User: The target is the bacterial RNA chaperone Hfq.

Target sequence: MSNERSLKVQDGYLNFLRRERIPVAVHFLTGMQLRGIVRGFDTYTFVLELEGTNKQVLIFKHSVLYIDPMRPVGDVVGKLMEETQQQEQARQAQQKQQQKQKRPQPKAEPARAE

Starting antibody Fv: VH: QVQLQESGPGLVKPSETLSLTCTVSGFSVSNYNIHWVRQAPGKGLEWLGVIYFIGITNYNTPFTSRLTISVDTSKNQFSLKLSSVTAADTAVYYCARGRDGALDHWGQGTLVTVSS VL: EIVLTQSPDFQSVTPKEKVTITCRASQSVYKWLHWYQQKPDQSPKLLIKHASTLQSGIPSRFSGSGSGTDFTLTINSLEAEDAATYYCQQMFRQPYTFGQGTKLEIK

Reply: Every structure and outcome discussed here is a computational prediction, and none is measured in an assay.

User: With each chain numbered sequentially, the first design makes p.Arg99His in the heavy chain (HC). What happens?

Reply: HC Arg99, in CDR-H3, has no lasting contact with Hfq. Predicted affinity stays about level with the start, which remains the best design so far. The histidine only grazes Hfq Gly31, probably too lightly to matter.

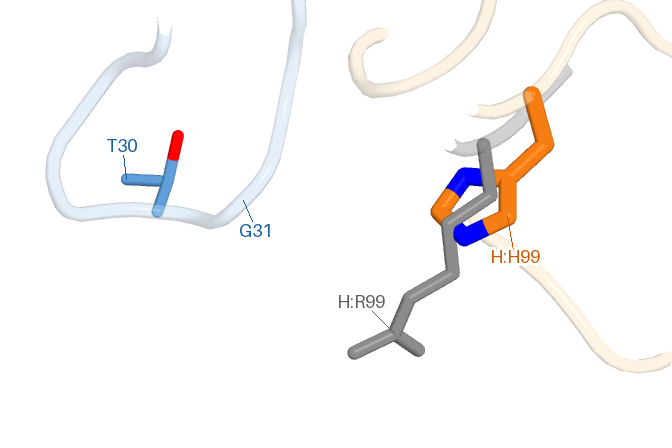
HC p.Arg99His is shown near Hfq Thr30 and Gly31, with the old side chain gray, the new one orange and target residues blue. These views use one predicted model apiece and draw its polar contacts as dashes; the discussion ignores those that don't recur across predictions.

User: What about HC p.Tyr32His, in CDR-H1?

Reply: HC Tyr32 does not touch the target consistently. The design performs about the same in silico, so the tyrosine stays. Histidine finds no stable partner either, suggesting that neither ring contributes much.

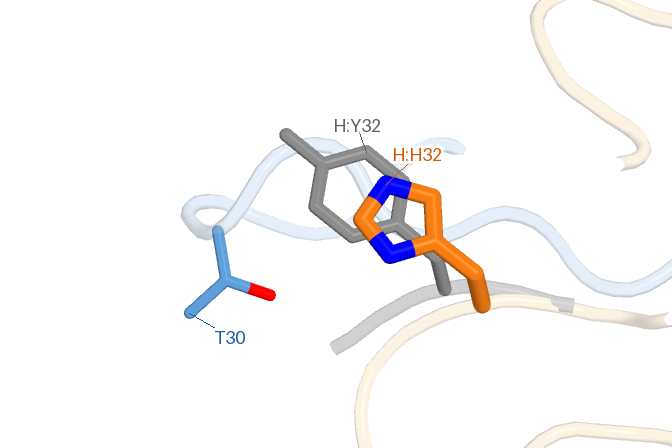
HC p.Tyr32His is shown with Hfq Thr30.

User: In the light chain (LC), how does p.Tyr30Arg fare?

Reply: LC Tyr30, in CDR-L1, rests against Hfq Arg71 and Pro72. Predicted affinity falls sharply, and the change is dropped. The model cannot place this variant reliably, so its contacts are unknown. Plausibly, it loses a flat ring suited to proline while bringing a positive charge toward Hfq Arg71.

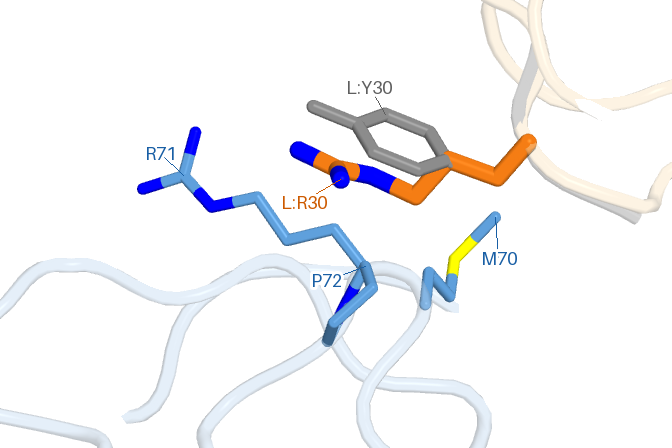
LC p.Tyr30Arg is laid onto the earlier design's pose, beside Hfq Met70, Arg71 and Pro72.

User: And LC p.Trp32Asp, in the same loop?

Reply: LC Trp32 lies against Hfq Arg35 and Met70 and hydrogen-bonds to that methionine's backbone. The variant is far less likely to bind, by the model, and is set aside. No dependable binding arrangement emerges. A small, charged aspartate probably cannot replace the broad nonpolar face of tryptophan, even with an arginine nearby.

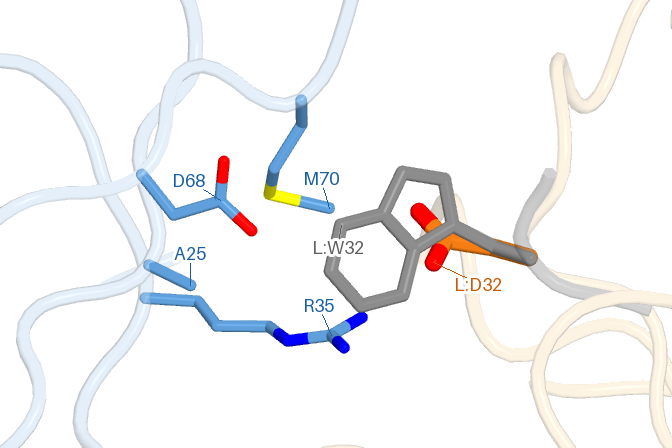
LC p.Trp32Asp appears with Hfq Ala25, Arg35, Asp68 and Met70.

User: What does HC p.Asn31Met do?

Reply: HC Asn31, in CDR-H1, touches Hfq Met32. The modelled interaction is essentially unchanged, so the start is retained. Methionine reaches Hfq Thr30 as well as Met32, but the added contact apparently brings little.

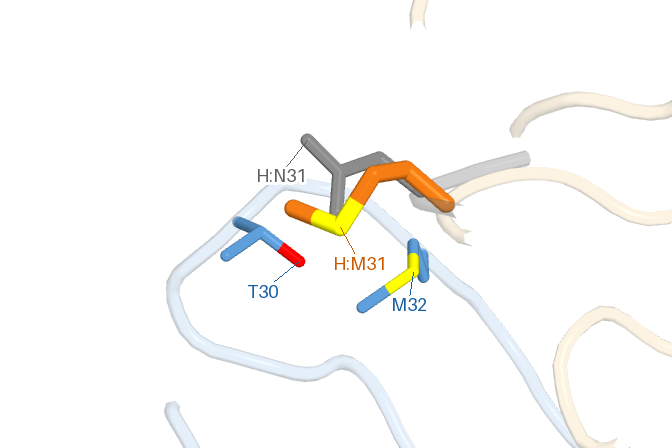
HC p.Asn31Met is drawn beside Hfq Thr30 and Met32.

User: How about reversing a charge with HC p.Arg99Glu?

Reply: HC Arg99 has no regular partner on Hfq. The prediction is roughly a tie, and arginine stays. Glutamate also makes no persistent contact. With arginine, histidine and glutamate faring alike, charge here seems unimportant.

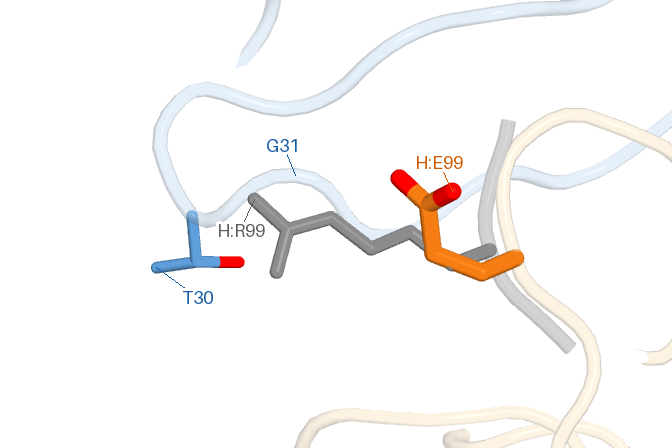
HC p.Arg99Glu is shown with Hfq Thr30 and Gly31.

User: What follows from HC p.Phe53Trp?

Reply: HC Phe53, in CDR-H2, sits on a hydrophobic patch formed by the Hfq strand residues Phe28, Met32 and Leu34. The variant outperforms the start in silico and becomes the best design so far. Tryptophan keeps those contacts and adds a hydrogen bond to the backbone of Hfq Gln33. The likely advantage is that its larger ring covers the patch while offering an NH donor, which phenylalanine's ring lacks.

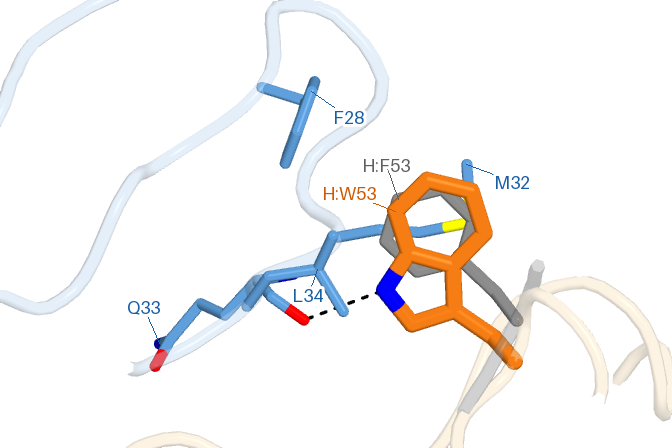
HC p.Phe53Trp appears among Hfq Phe28, Met32, Gln33 and Leu34.

User: With HC Trp53 carried forward, what does LC p.Trp32Phe do?

Reply: LC Trp32 contacts Hfq Arg35 and Met70, with a hydrogen bond to the latter's backbone. Predicted affinity holds about steady, so tryptophan is kept. Phenylalanine retains only the packing against Hfq Met70, while LC Gln94 gains contact with Hfq Gly52. Taken with the aspartate result, this suggests that an aromatic face matters more than the hydrogen bond.

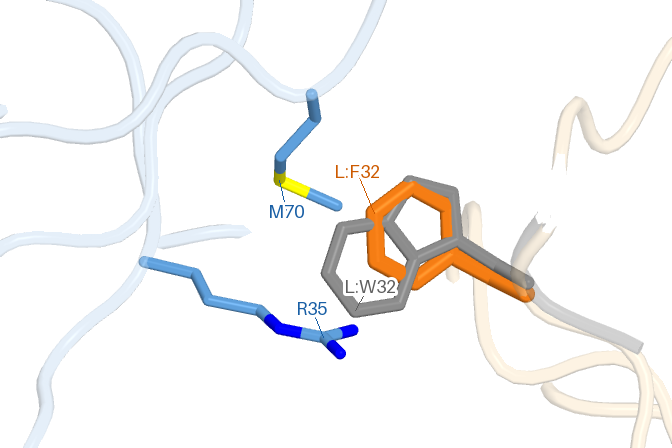
LC p.Trp32Phe is drawn with Hfq Arg35 and Met70.

User: What about LC p.Phe92Arg, in CDR-L3?

Reply: LC Phe92 nestles against the Hfq loop residues Pro23 and Met70. This design comes out far behind in the prediction and is discarded. Its placement is too uncertain to assign contacts. Lost nonpolar packing, repulsion from Hfq Arg71, or both could be responsible.

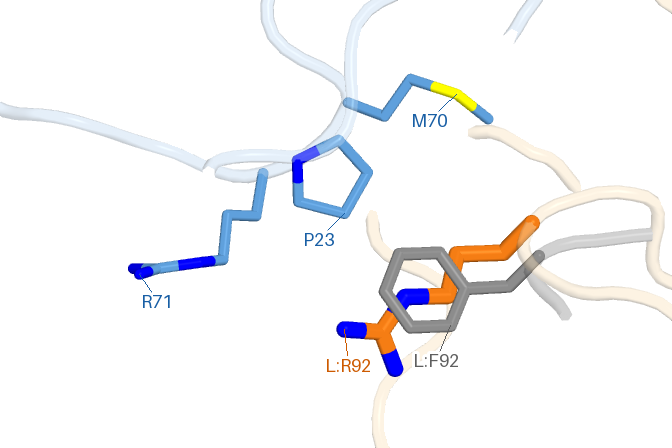
LC p.Phe92Arg is shown beside Hfq Pro23, Met70 and Arg71.

User: How does LC p.Tyr30Asp compare with the best design so far?

Reply: LC Tyr30 still leans on Hfq Arg71 and Pro72. The modelled interaction gets much weaker, so tyrosine stays. The model settles on no trustworthy complex. Since both charges do badly here, loss of the aromatic ring is the simplest shared explanation.

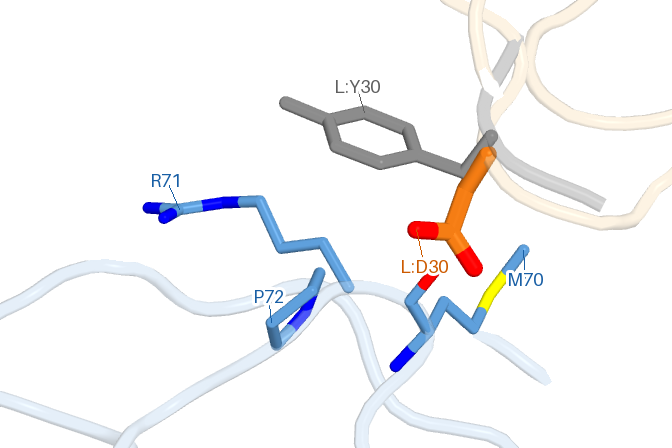
LC p.Tyr30Asp appears with Hfq Met70, Arg71 and Pro72.

User: And HC p.Asp100Ser?

Reply: HC Asp100, in CDR-H3, hydrogen-bonds to Hfq Gln33. The variant underperforms in silico and is not kept. Serine holds no lasting contact, probably because its shorter side chain cannot reach the glutamine as the carboxylate does.

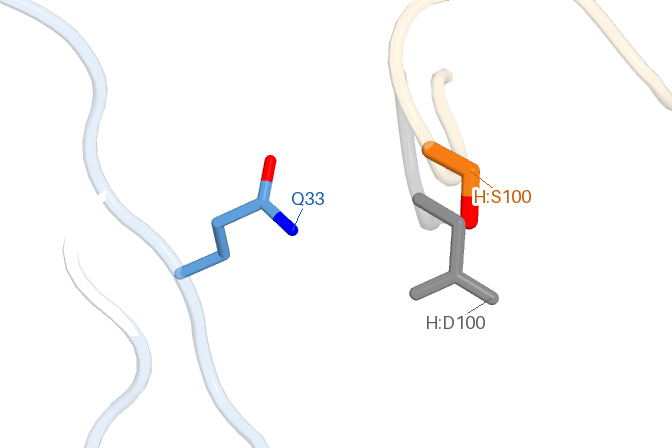
HC p.Asp100Ser is drawn beside Hfq Gln33.

User: What happens with HC p.Asn31Lys?

Reply: HC Asn31 lies against Hfq Met32. Predicted affinity rises, making this the best design so far. Lysine touches the same methionine. Elsewhere, LC Gln94 gains contact with Hfq Gly52 but loses its backbone hydrogen bond to Hfq Glu51, and HC Ile54 loses touch with Hfq Val57. These contacts do not explain why lysine helps where methionine does not.

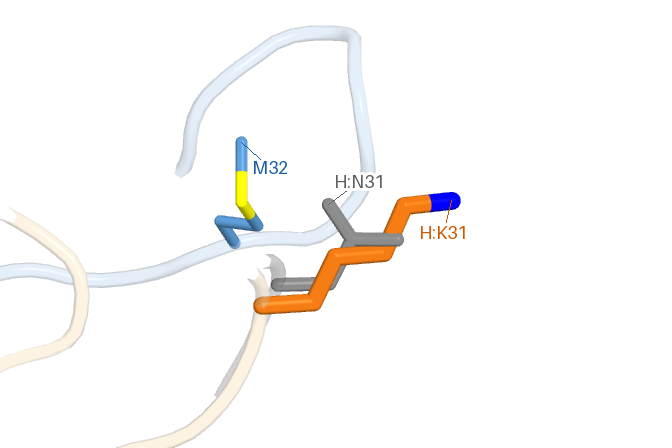
HC p.Asn31Lys is shown with Hfq Met32.

User: Keeping HC Lys31 too, what does LC p.Tyr96Val do?

Reply: LC Tyr96, in CDR-L3, presses against Hfq Glu51 and hydrogen-bonds to it. By the model, the variant is less likely to bind, so tyrosine remains. Valine has no stable contact, HC Tyr52 now touches Hfq Glu51, and LC Gln94 leaves Hfq Gly52. Valine presumably lacks both the reach and the hydroxyl to engage the glutamate.

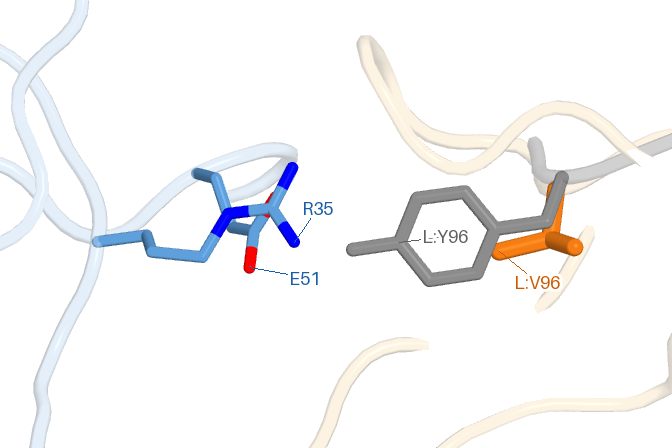
LC p.Tyr96Val appears with Hfq Arg35 and Glu51.

User: How does HC p.Asn58Val fare?

Reply: HC Asn58, in CDR-H2, touches the Hfq loop residues Gly52 and Thr53 and hydrogen-bonds to the glycine's backbone. The variant comes out ahead in the prediction and is now the best design so far. Valine keeps only the packing against Hfq Gly52, which LC Gln94 gives up. Meanwhile, HC Tyr52 meets Hfq Leu50, and backbone hydrogen bonds form from HC Asp100 to Hfq Gln33 and from LC Gln94 to Hfq Glu51. A compact nonpolar side chain may let the surrounding loops settle better.

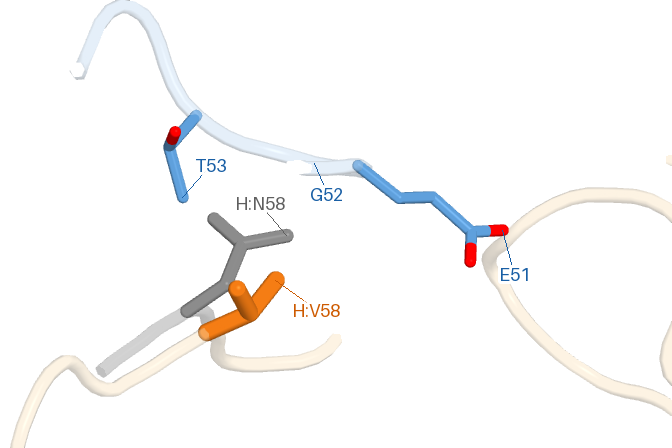
HC p.Asn58Val is drawn with Hfq Glu51, Gly52 and Thr53.

User: With HC Val58 included, what about LC p.Phe92Asp?

Reply: LC Phe92 contacts Hfq Pro23 and Met70. Predicted affinity is about the same, and phenylalanine is retained. Aspartate trades that packing for a salt bridge to Hfq Arg71, though LC Arg93 now lies close to the same positive charge. HC Asn33 gains a hydrogen bond to the Hfq Gln33 backbone, while those from LC Gln94 to Hfq Glu51 and LC Tyr96 to Hfq Arg35 disappear. The salt bridge may offset the losses, which arginine at this position could not do.

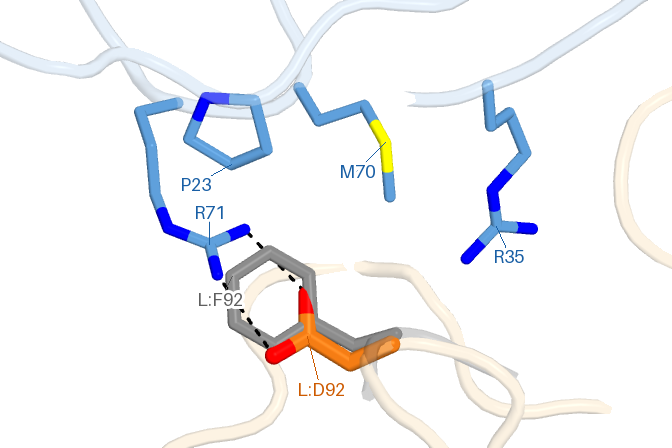
LC p.Phe92Asp is shown among Hfq Pro23, Arg35, Met70 and Arg71.

User: Which design is best overall?

Reply: The one carrying HC p.Asn31Lys + p.Phe53Trp + p.Asn58Val, with the LC unchanged. It far outperforms the start in silico, and its interface is predicted with confidence.

Final sequence: VH: QVQLQESGPGLVKPSETLSLTCTVSGFSVSKYNIHWVRQAPGKGLEWLGVIYWIGITVYNTPFTSRLTISVDTSKNQFSLKLSSVTAADTAVYYCARGRDGALDHWGQGTLVTVSS VL: EIVLTQSPDFQSVTPKEKVTITCRASQSVYKWLHWYQQKPDQSPKLLIKHASTLQSGIPSRFSGSGSGTDFTLTINSLEAEDAATYYCQQMFRQPYTFGQGTKLEIK

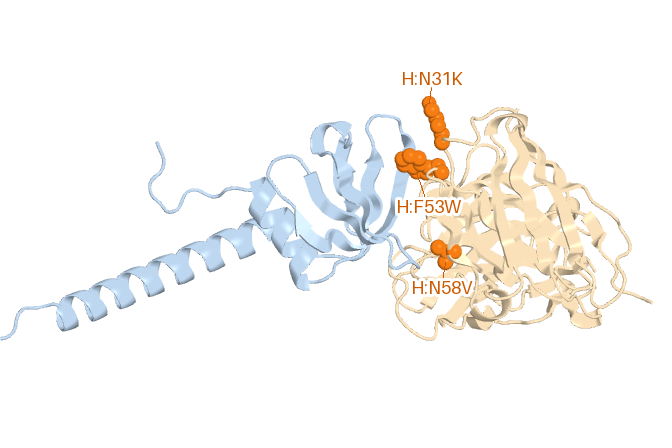
The whole final complex shows Hfq in pale blue and the antibody in pale orange, with side chains that differ from the start as orange spheres.

User: What does this target want from a binder?

Reply: The predictions favor aromatic side chains on two Hfq surfaces. On the strand patch of Phe28, Met32 and Leu34, they prefer tryptophan at HC 53, which also bonds to the Hfq Gln33 backbone. Along the Hfq loop from Met70 to Pro72, they favor tyrosine at LC 30 and tryptophan or phenylalanine at LC 32. LC 92 accepts either phenylalanine for packing or aspartate for pairing with Hfq Arg71.

They also favor polar groups that reach their partners, namely HC Asp100 for Hfq Gln33 and LC Tyr96 for Hfq Glu51 and Arg35. Compact valine suits HC 58, beside Hfq Gly52, and lysine is preferred at HC 31 for unclear reasons. The changes tried at HC 32 and HC 99 make little difference.

By the model, the things to avoid are a charge of either sign at LC 30, aspartate at LC 32, arginine at LC 92, and shorter side chains that give up the hydrogen bonds at HC 100 or LC 96.